The target is a helix-turn-helix transcriptional regulator from Paenibacillus, or possibly a single domain of it.

Target sequence: MNQHSGEIITVPEMARRMKIRKQAAYDMVEEPGFPIYNIGGSRGKRVLWPEPLEWLKENKPGAI

The binder is an 88-residue minibinder with this starting sequence: SLEEEVKQNANELLEPDEPEKVKENRAKVDVPRFRKFARKMSKREVEIFYYSLRYILEKKRKKMSPSMVEKAKKNIEIFEEVLKEKNQ

The site on the target centres on a long loop from F34 to R46, which presents nonpolar surface at Y37 and I39 and positive charge at R43. Target strand residues I8 and L48 and helix residues such as Y26, E30 and E51 extend the site. All structures and binding effects described here are computed, and none has been measured. Each variant is compared with the baseline, the best design up to that point.

## Variant 1: positions 13 and 33

Changing L to S at position 13 and R to L at position 33 is predicted to weaken binding greatly. In the baseline, L13 in helix 1 rests against target I39 and forms backbone hydrogen bonds with target S42 and R43, while R33 in helix 2 bonds to the backbone of target I36. The variant cannot be placed reliably on the target, so neither change can be singled out.

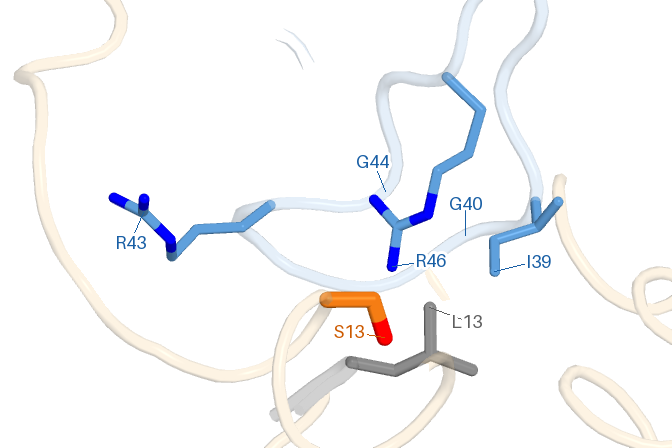
L to S at position 13 near target I39 and R43, with the old side chain in gray, the new one in orange and target residues in blue. Each close-up shows one of several predicted models, with close polar atoms joined by dashes; the text counts only contacts that most of the models share.

## Variant 2: positions 24 and 71

With E to D at position 24 and K to L at position 71, predicted affinity is higher. Binder loop residue E24 lies near the similarly charged target E30, whereas the shorter D24 makes no lasting contact. In helix 4, L71 meets target N38 and G40, which the lysine does not engage. Reduced repulsion, added packing or both may help, although binder F49 leaves target I8. Both changes enter the baseline.

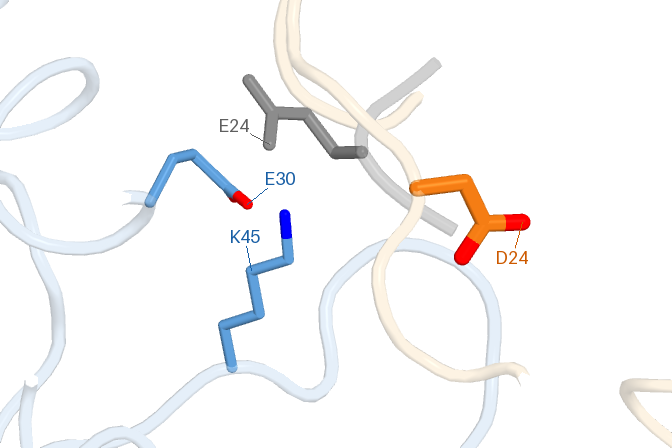
E to D at position 24, with target E30 and K45.

## Variant 3: position 41

The change from M to I at position 41 is predicted to strengthen binding and is carried forward. Both side chains contact target I8 from a binder loop. Binder E45 and F49 now also reach I8, while binder F37 and F79 lose target I8 and I39, respectively. The stiffer, branched isoleucine may settle this region into a better fit.

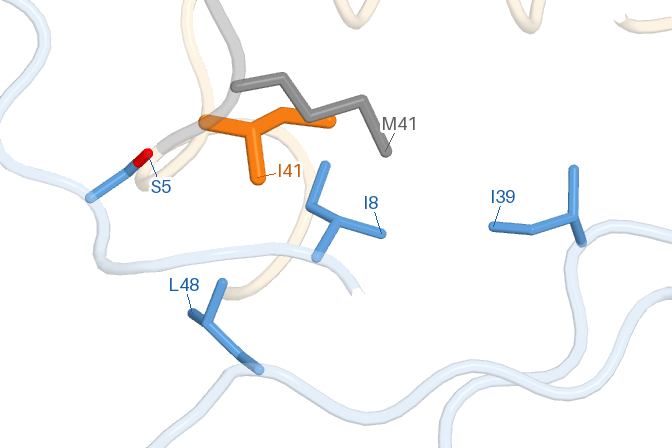
M to I at position 41, with target S5, I8, I39 and L48.

## Variant 4: positions 53 and 68

A variant with L to W at position 53 and M to T at position 68 ranks far lower. Baseline L53 in helix 3 lies against target I39 and G40, and M68 in helix 4 covers target G41 and S42. No dependable binding arrangement emerges for the variant. Tryptophan may crowd the target loop, or threonine may be too short to cover it.

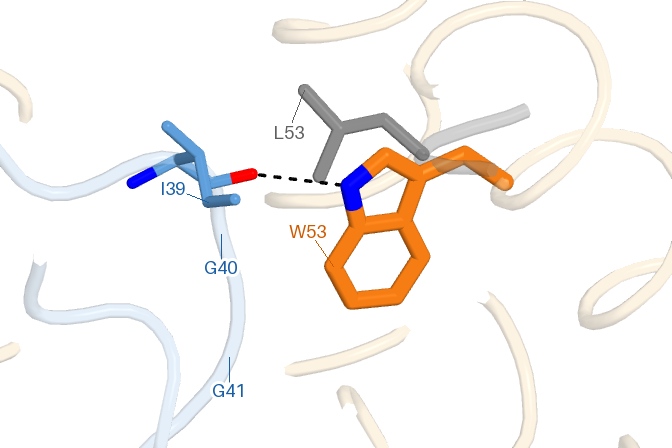
L to W at position 53, with target I39, G40 and G41.

## Variant 5: position 53

On its own, L to A at position 53 is predicted to diminish binding sharply. Alanine does not reach target I39 or G40, and binder N75 loses its hydrogen bond to the I39 backbone. New hydrogen bonds from binder L13 and R33 do not compensate. The bulk of leucine probably helps seat the target loop.

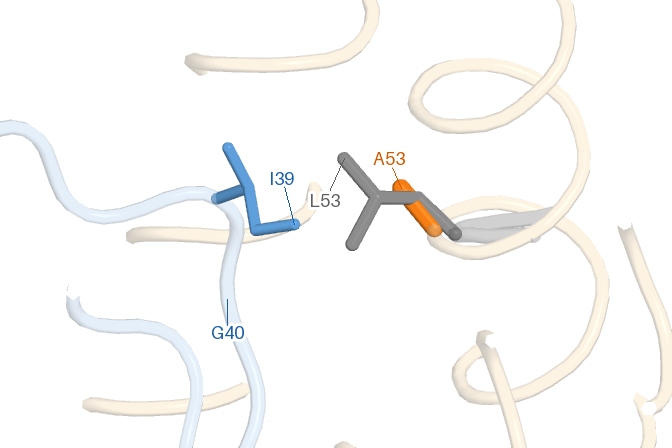
L to A at position 53, with target I39 and G40.

## Variant 6: positions 37 and 45

Predicted affinity is much lower after F to V at position 37 and E to M at position 45. In helix 2, valine retains target Y37 and L48 but loses the ring's contact with I39. In helix 3, methionine only grazes target I8, against which glutamate rests. Binder K40 also loses target L48 and its salt bridge to target E51. Either change could underlie this loosening.

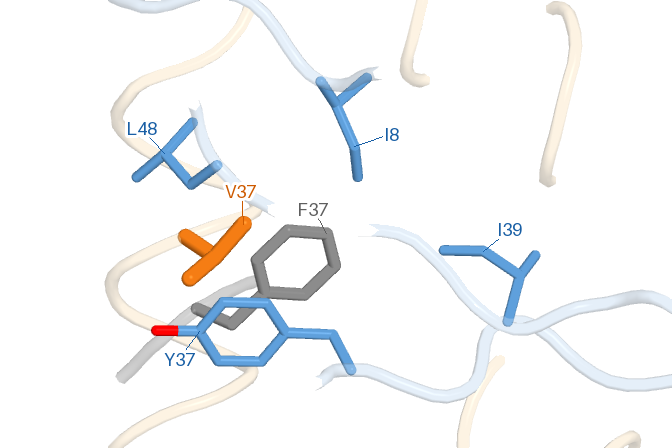
F to V at position 37, with target I8, Y37, I39 and L48.

## Variant 7: positions 18 and 34

Together, E to Y at position 18 and F to W at position 34 are predicted to weaken binding substantially. Binder loop residue 18 gives up its salt bridge to target R43 and lies against target K22 and Y26. Binder D17 loses its own bridge to R43. In helix 2, tryptophan fails to keep the phenylalanine's contact with target I39. Both charge pairing and packing suffer, and their costs cannot be separated here.

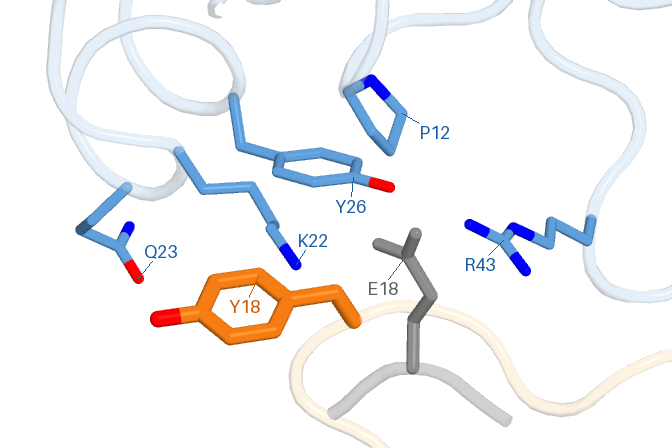
E to Y at position 18, with target K22, Y26 and R43.

## Variant 8: positions 13 and 17

The combination of L to H at position 13 and D to N at position 17 ranks far lower. Histidine loses the leucine's contact with target I39 and its backbone pairing with target S42 and R43. In the binder loop, neutral N17 bonds to target S42 instead of forming a salt bridge with R43. Binder L14 takes over contacts with target I39 and S42, suggesting a local slip that does not restore the fit.

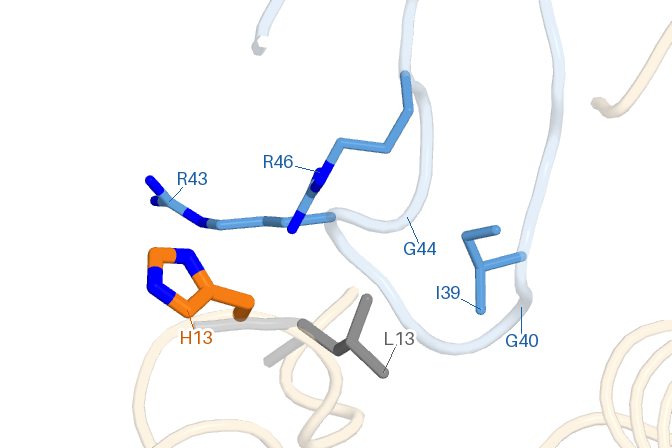
L to H at position 13, with target I39, R43, G44 and R46.

## Variant 9: positions 18 and 40

Changing E to V at position 18 and K to Y at position 40 leaves predicted affinity about the same. Valine abandons target Y26 and R43. In helix 2, tyrosine forfeits the salt bridge to target E51 but keeps L48, touches H4 and hydrogen bonds to S5 and G6. The lost bridges may be dispensable, or the new contacts may offset them. Neither change is kept.

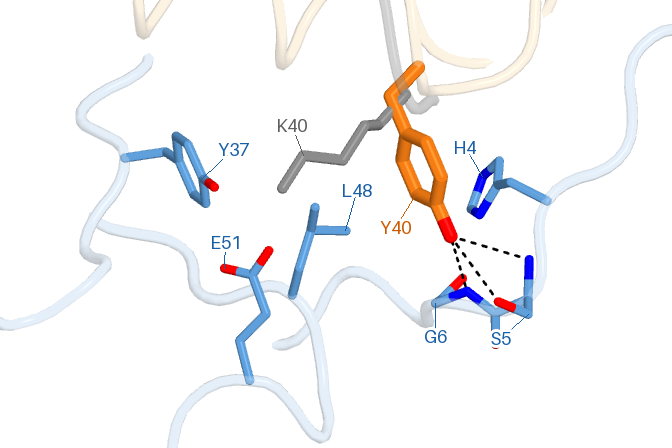
K to Y at position 40, with target H4, S5, G6, L48 and E51.

## Variant 10: position 13

The single change L to E at position 13 is predicted to diminish binding greatly. Glutamate forms a salt bridge with target R46, but the contact with target I39 and the backbone pairing disappear, as does the bridge from binder D17 to target R43. A complementary charge appears to be a poor substitute for the leucine's fit.

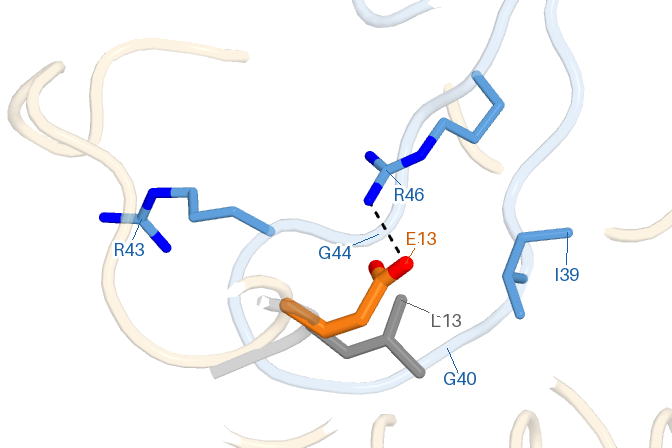
L to E at position 13, with target I39, R43 and R46.

## Variant 11: position 49

With F to D at position 49, predicted affinity is far lower. The phenylalanine in helix 3 spans target I8 and I39, whereas aspartate reaches only I39, and binder L13 loses its contact with that residue. The likely penalty is the loss of a broad nonpolar surface, together with a charge placed beside a hydrophobic side chain.

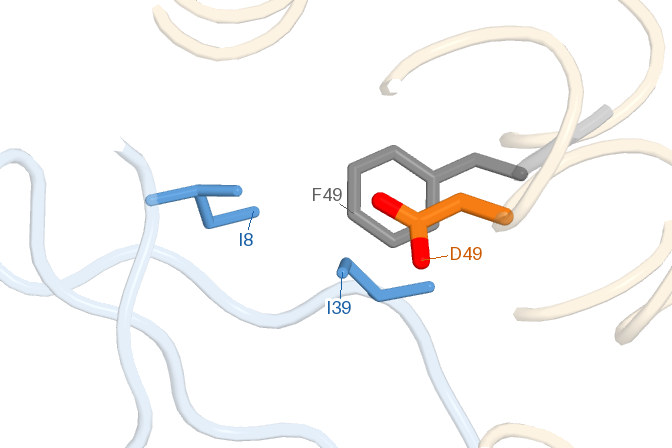
F to D at position 49, with target I8 and I39.

## Variant 12: position 13

Changing L to V at position 13 is predicted to weaken binding markedly. Valine still hydrogen bonds with target S42 and R43, but it sits against G41 instead of I39. Hydrophobic character alone therefore seems insufficient. As with histidine and glutamate, the I39 contact is missing, which suggests that leucine's reach and shape matter.

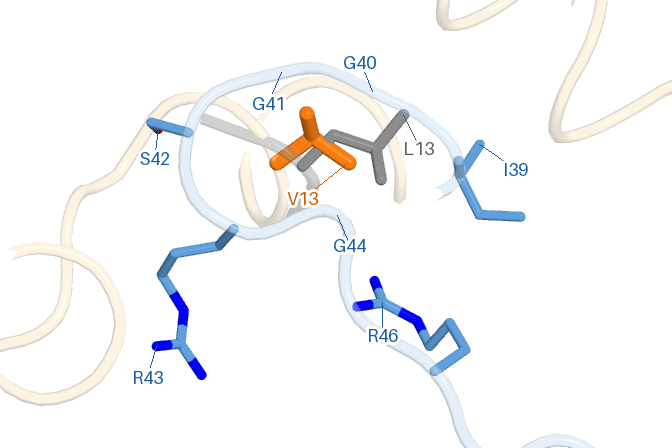
L to V at position 13, with target I39, G41, S42 and R43.

## Variant 13: positions 15 and 28

The changes E to D at position 15 and K to Y at position 28 are predicted to boost binding. Both lie in the binder's long loop. Where E15 only brushes target S42 and R43, D15 makes a backbone hydrogen bond to the former and a salt bridge to the latter. Binder E18 and E20 gain contacts with target R43, although D17 loses its bridge. Position 28 has no persistent target contact before or after. The contacts point to D15, but its effect is not isolated, and both changes join the baseline.

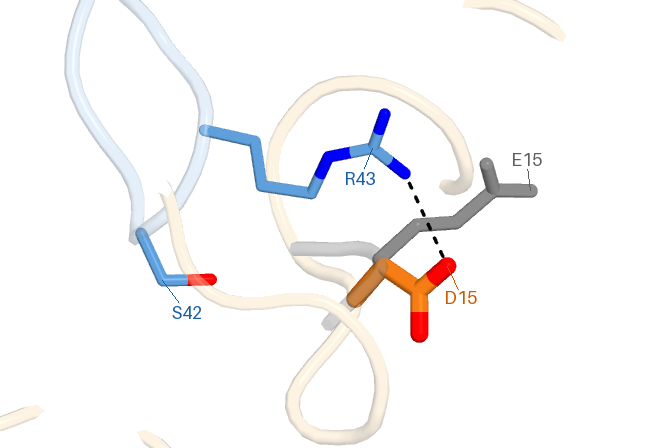
E to D at position 15, with target S42 and R43.

## Variant 14: positions 42 and 49

Introducing S to L at position 42 and F to H at position 49 gives a design that ranks much lower. The binder adopts another orientation, with H49 against target K19 instead of I8 and I39. Binder loop residue 42 loses its faint contact with target N2 and H4. A more polar residue at 49 may again suit the site poorly, though the leucine could also contribute.

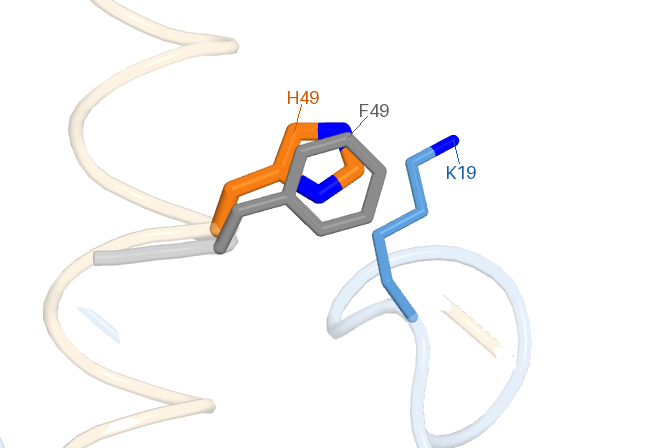
F to H at position 49 near target K19, with the old binder superimposed on the new pose.

## Variant 15: positions 18 and 23

Predicted affinity is essentially unchanged by E to R at position 18 and K to R at position 23. Binder R18 keeps a backbone hydrogen bond to target R43, although like charges replace the salt bridge. In the same loop, R23 only skims target E30, with which K23 forms a backbone hydrogen bond. As in variant 9, an acid at 18 appears dispensable. The baseline stays in place.

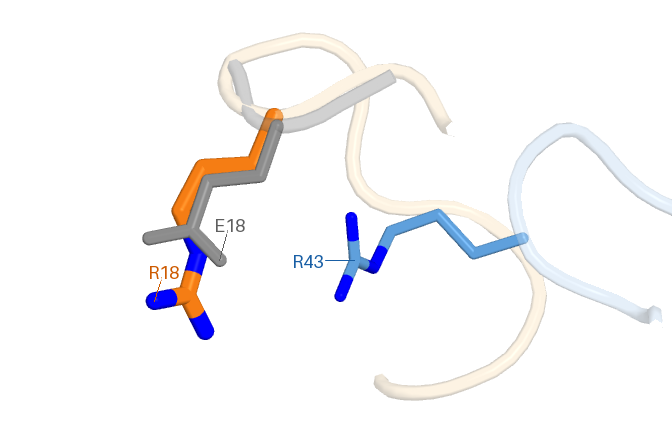
E to R at position 18, with target R43.

## Variant 16: position 44

The change from R to V at position 44 is predicted to weaken binding severely. The arginine, in helix 3, has no stable contact with the target, yet the variant binds in a different arrangement, with valine lightly touching target L53. The baseline contacts do not explain this result. Valine's low helix propensity is one possible cause.

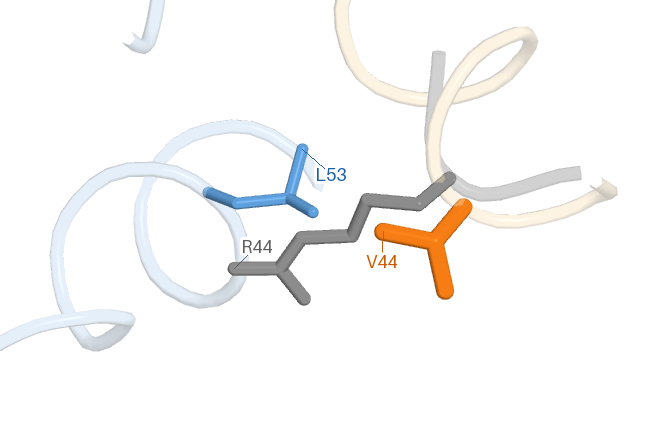
R to V at position 44 near target L53, with the old binder superimposed on the new pose.

## Variant 17: position 45

A variant with E to D at position 45 ranks about level with the baseline and is not retained. The shorter acid still contacts target I8 but loses the hydrogen bond to target H4, which suggests that this bond contributes little.

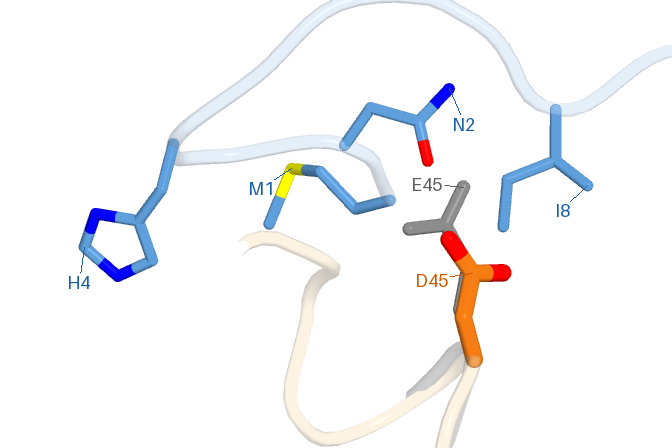
E to D at position 45, with target H4 and I8.

## Variant 18: positions 34 and 37

Changing F to M at position 34 and F to W at position 37 is predicted to diminish binding greatly. Residue 34 moves from target I39 to Y37, while tryptophan keeps both and adds target I8. Farther away, binder E18, K21 and V22 lose contacts with target R43, Y26 and V29, respectively. Repacking helix 2 may displace the binder loop, with either change potentially responsible.

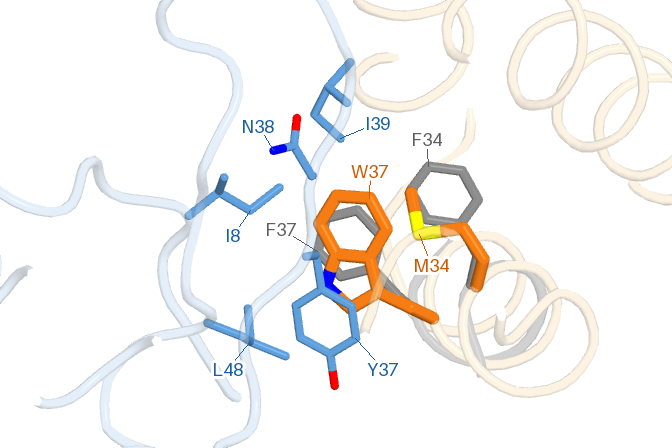
F to W at position 37 and F to M at position 34, with target I8, Y37 and I39.

## The resulting design and its interface

The best design is variant 13, which ranks far higher than the start and has a confidently predicted interface. It carries E to D at positions 15 and 24, K to Y at position 28, M to I at position 41 and K to L at position 71.

Final sequence: SLEEEVKQNANELLDPDEPEKVKDNRAYVDVPRFRKFARKISKREVEIFYYSLRYILEKKRKKMSPSMVELAKKNIEIFEEVLKEKNQ

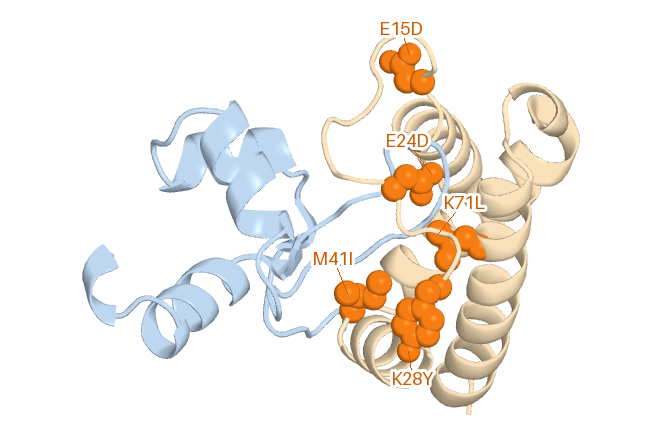
The final complex, with the target in pale blue, the binder in pale orange and side chains that differ from the start as orange spheres.

The predictions favor a closely fitted nonpolar enclosure around target I39, built from binder L13, F34, F37, F49 and L53. Single changes support leucine at 13 and 53, phenylalanine at 49 and, beside target I8, isoleucine at 41. Support for phenylalanine at 34 and 37, and for binder M68 and L71 along the target loop, comes only from paired changes.

Around this core, the favored design hydrogen bonds to the target backbone through binder L13, R33 and N75, and offers D15 to target R43. The charges at binder positions 18 and 40 appear more negotiable, and either acid serves at 45. The predictions argue against valine in place of binder R44, against shortened or polar side chains in the core and, less certainly, against enlarging core residues to tryptophan.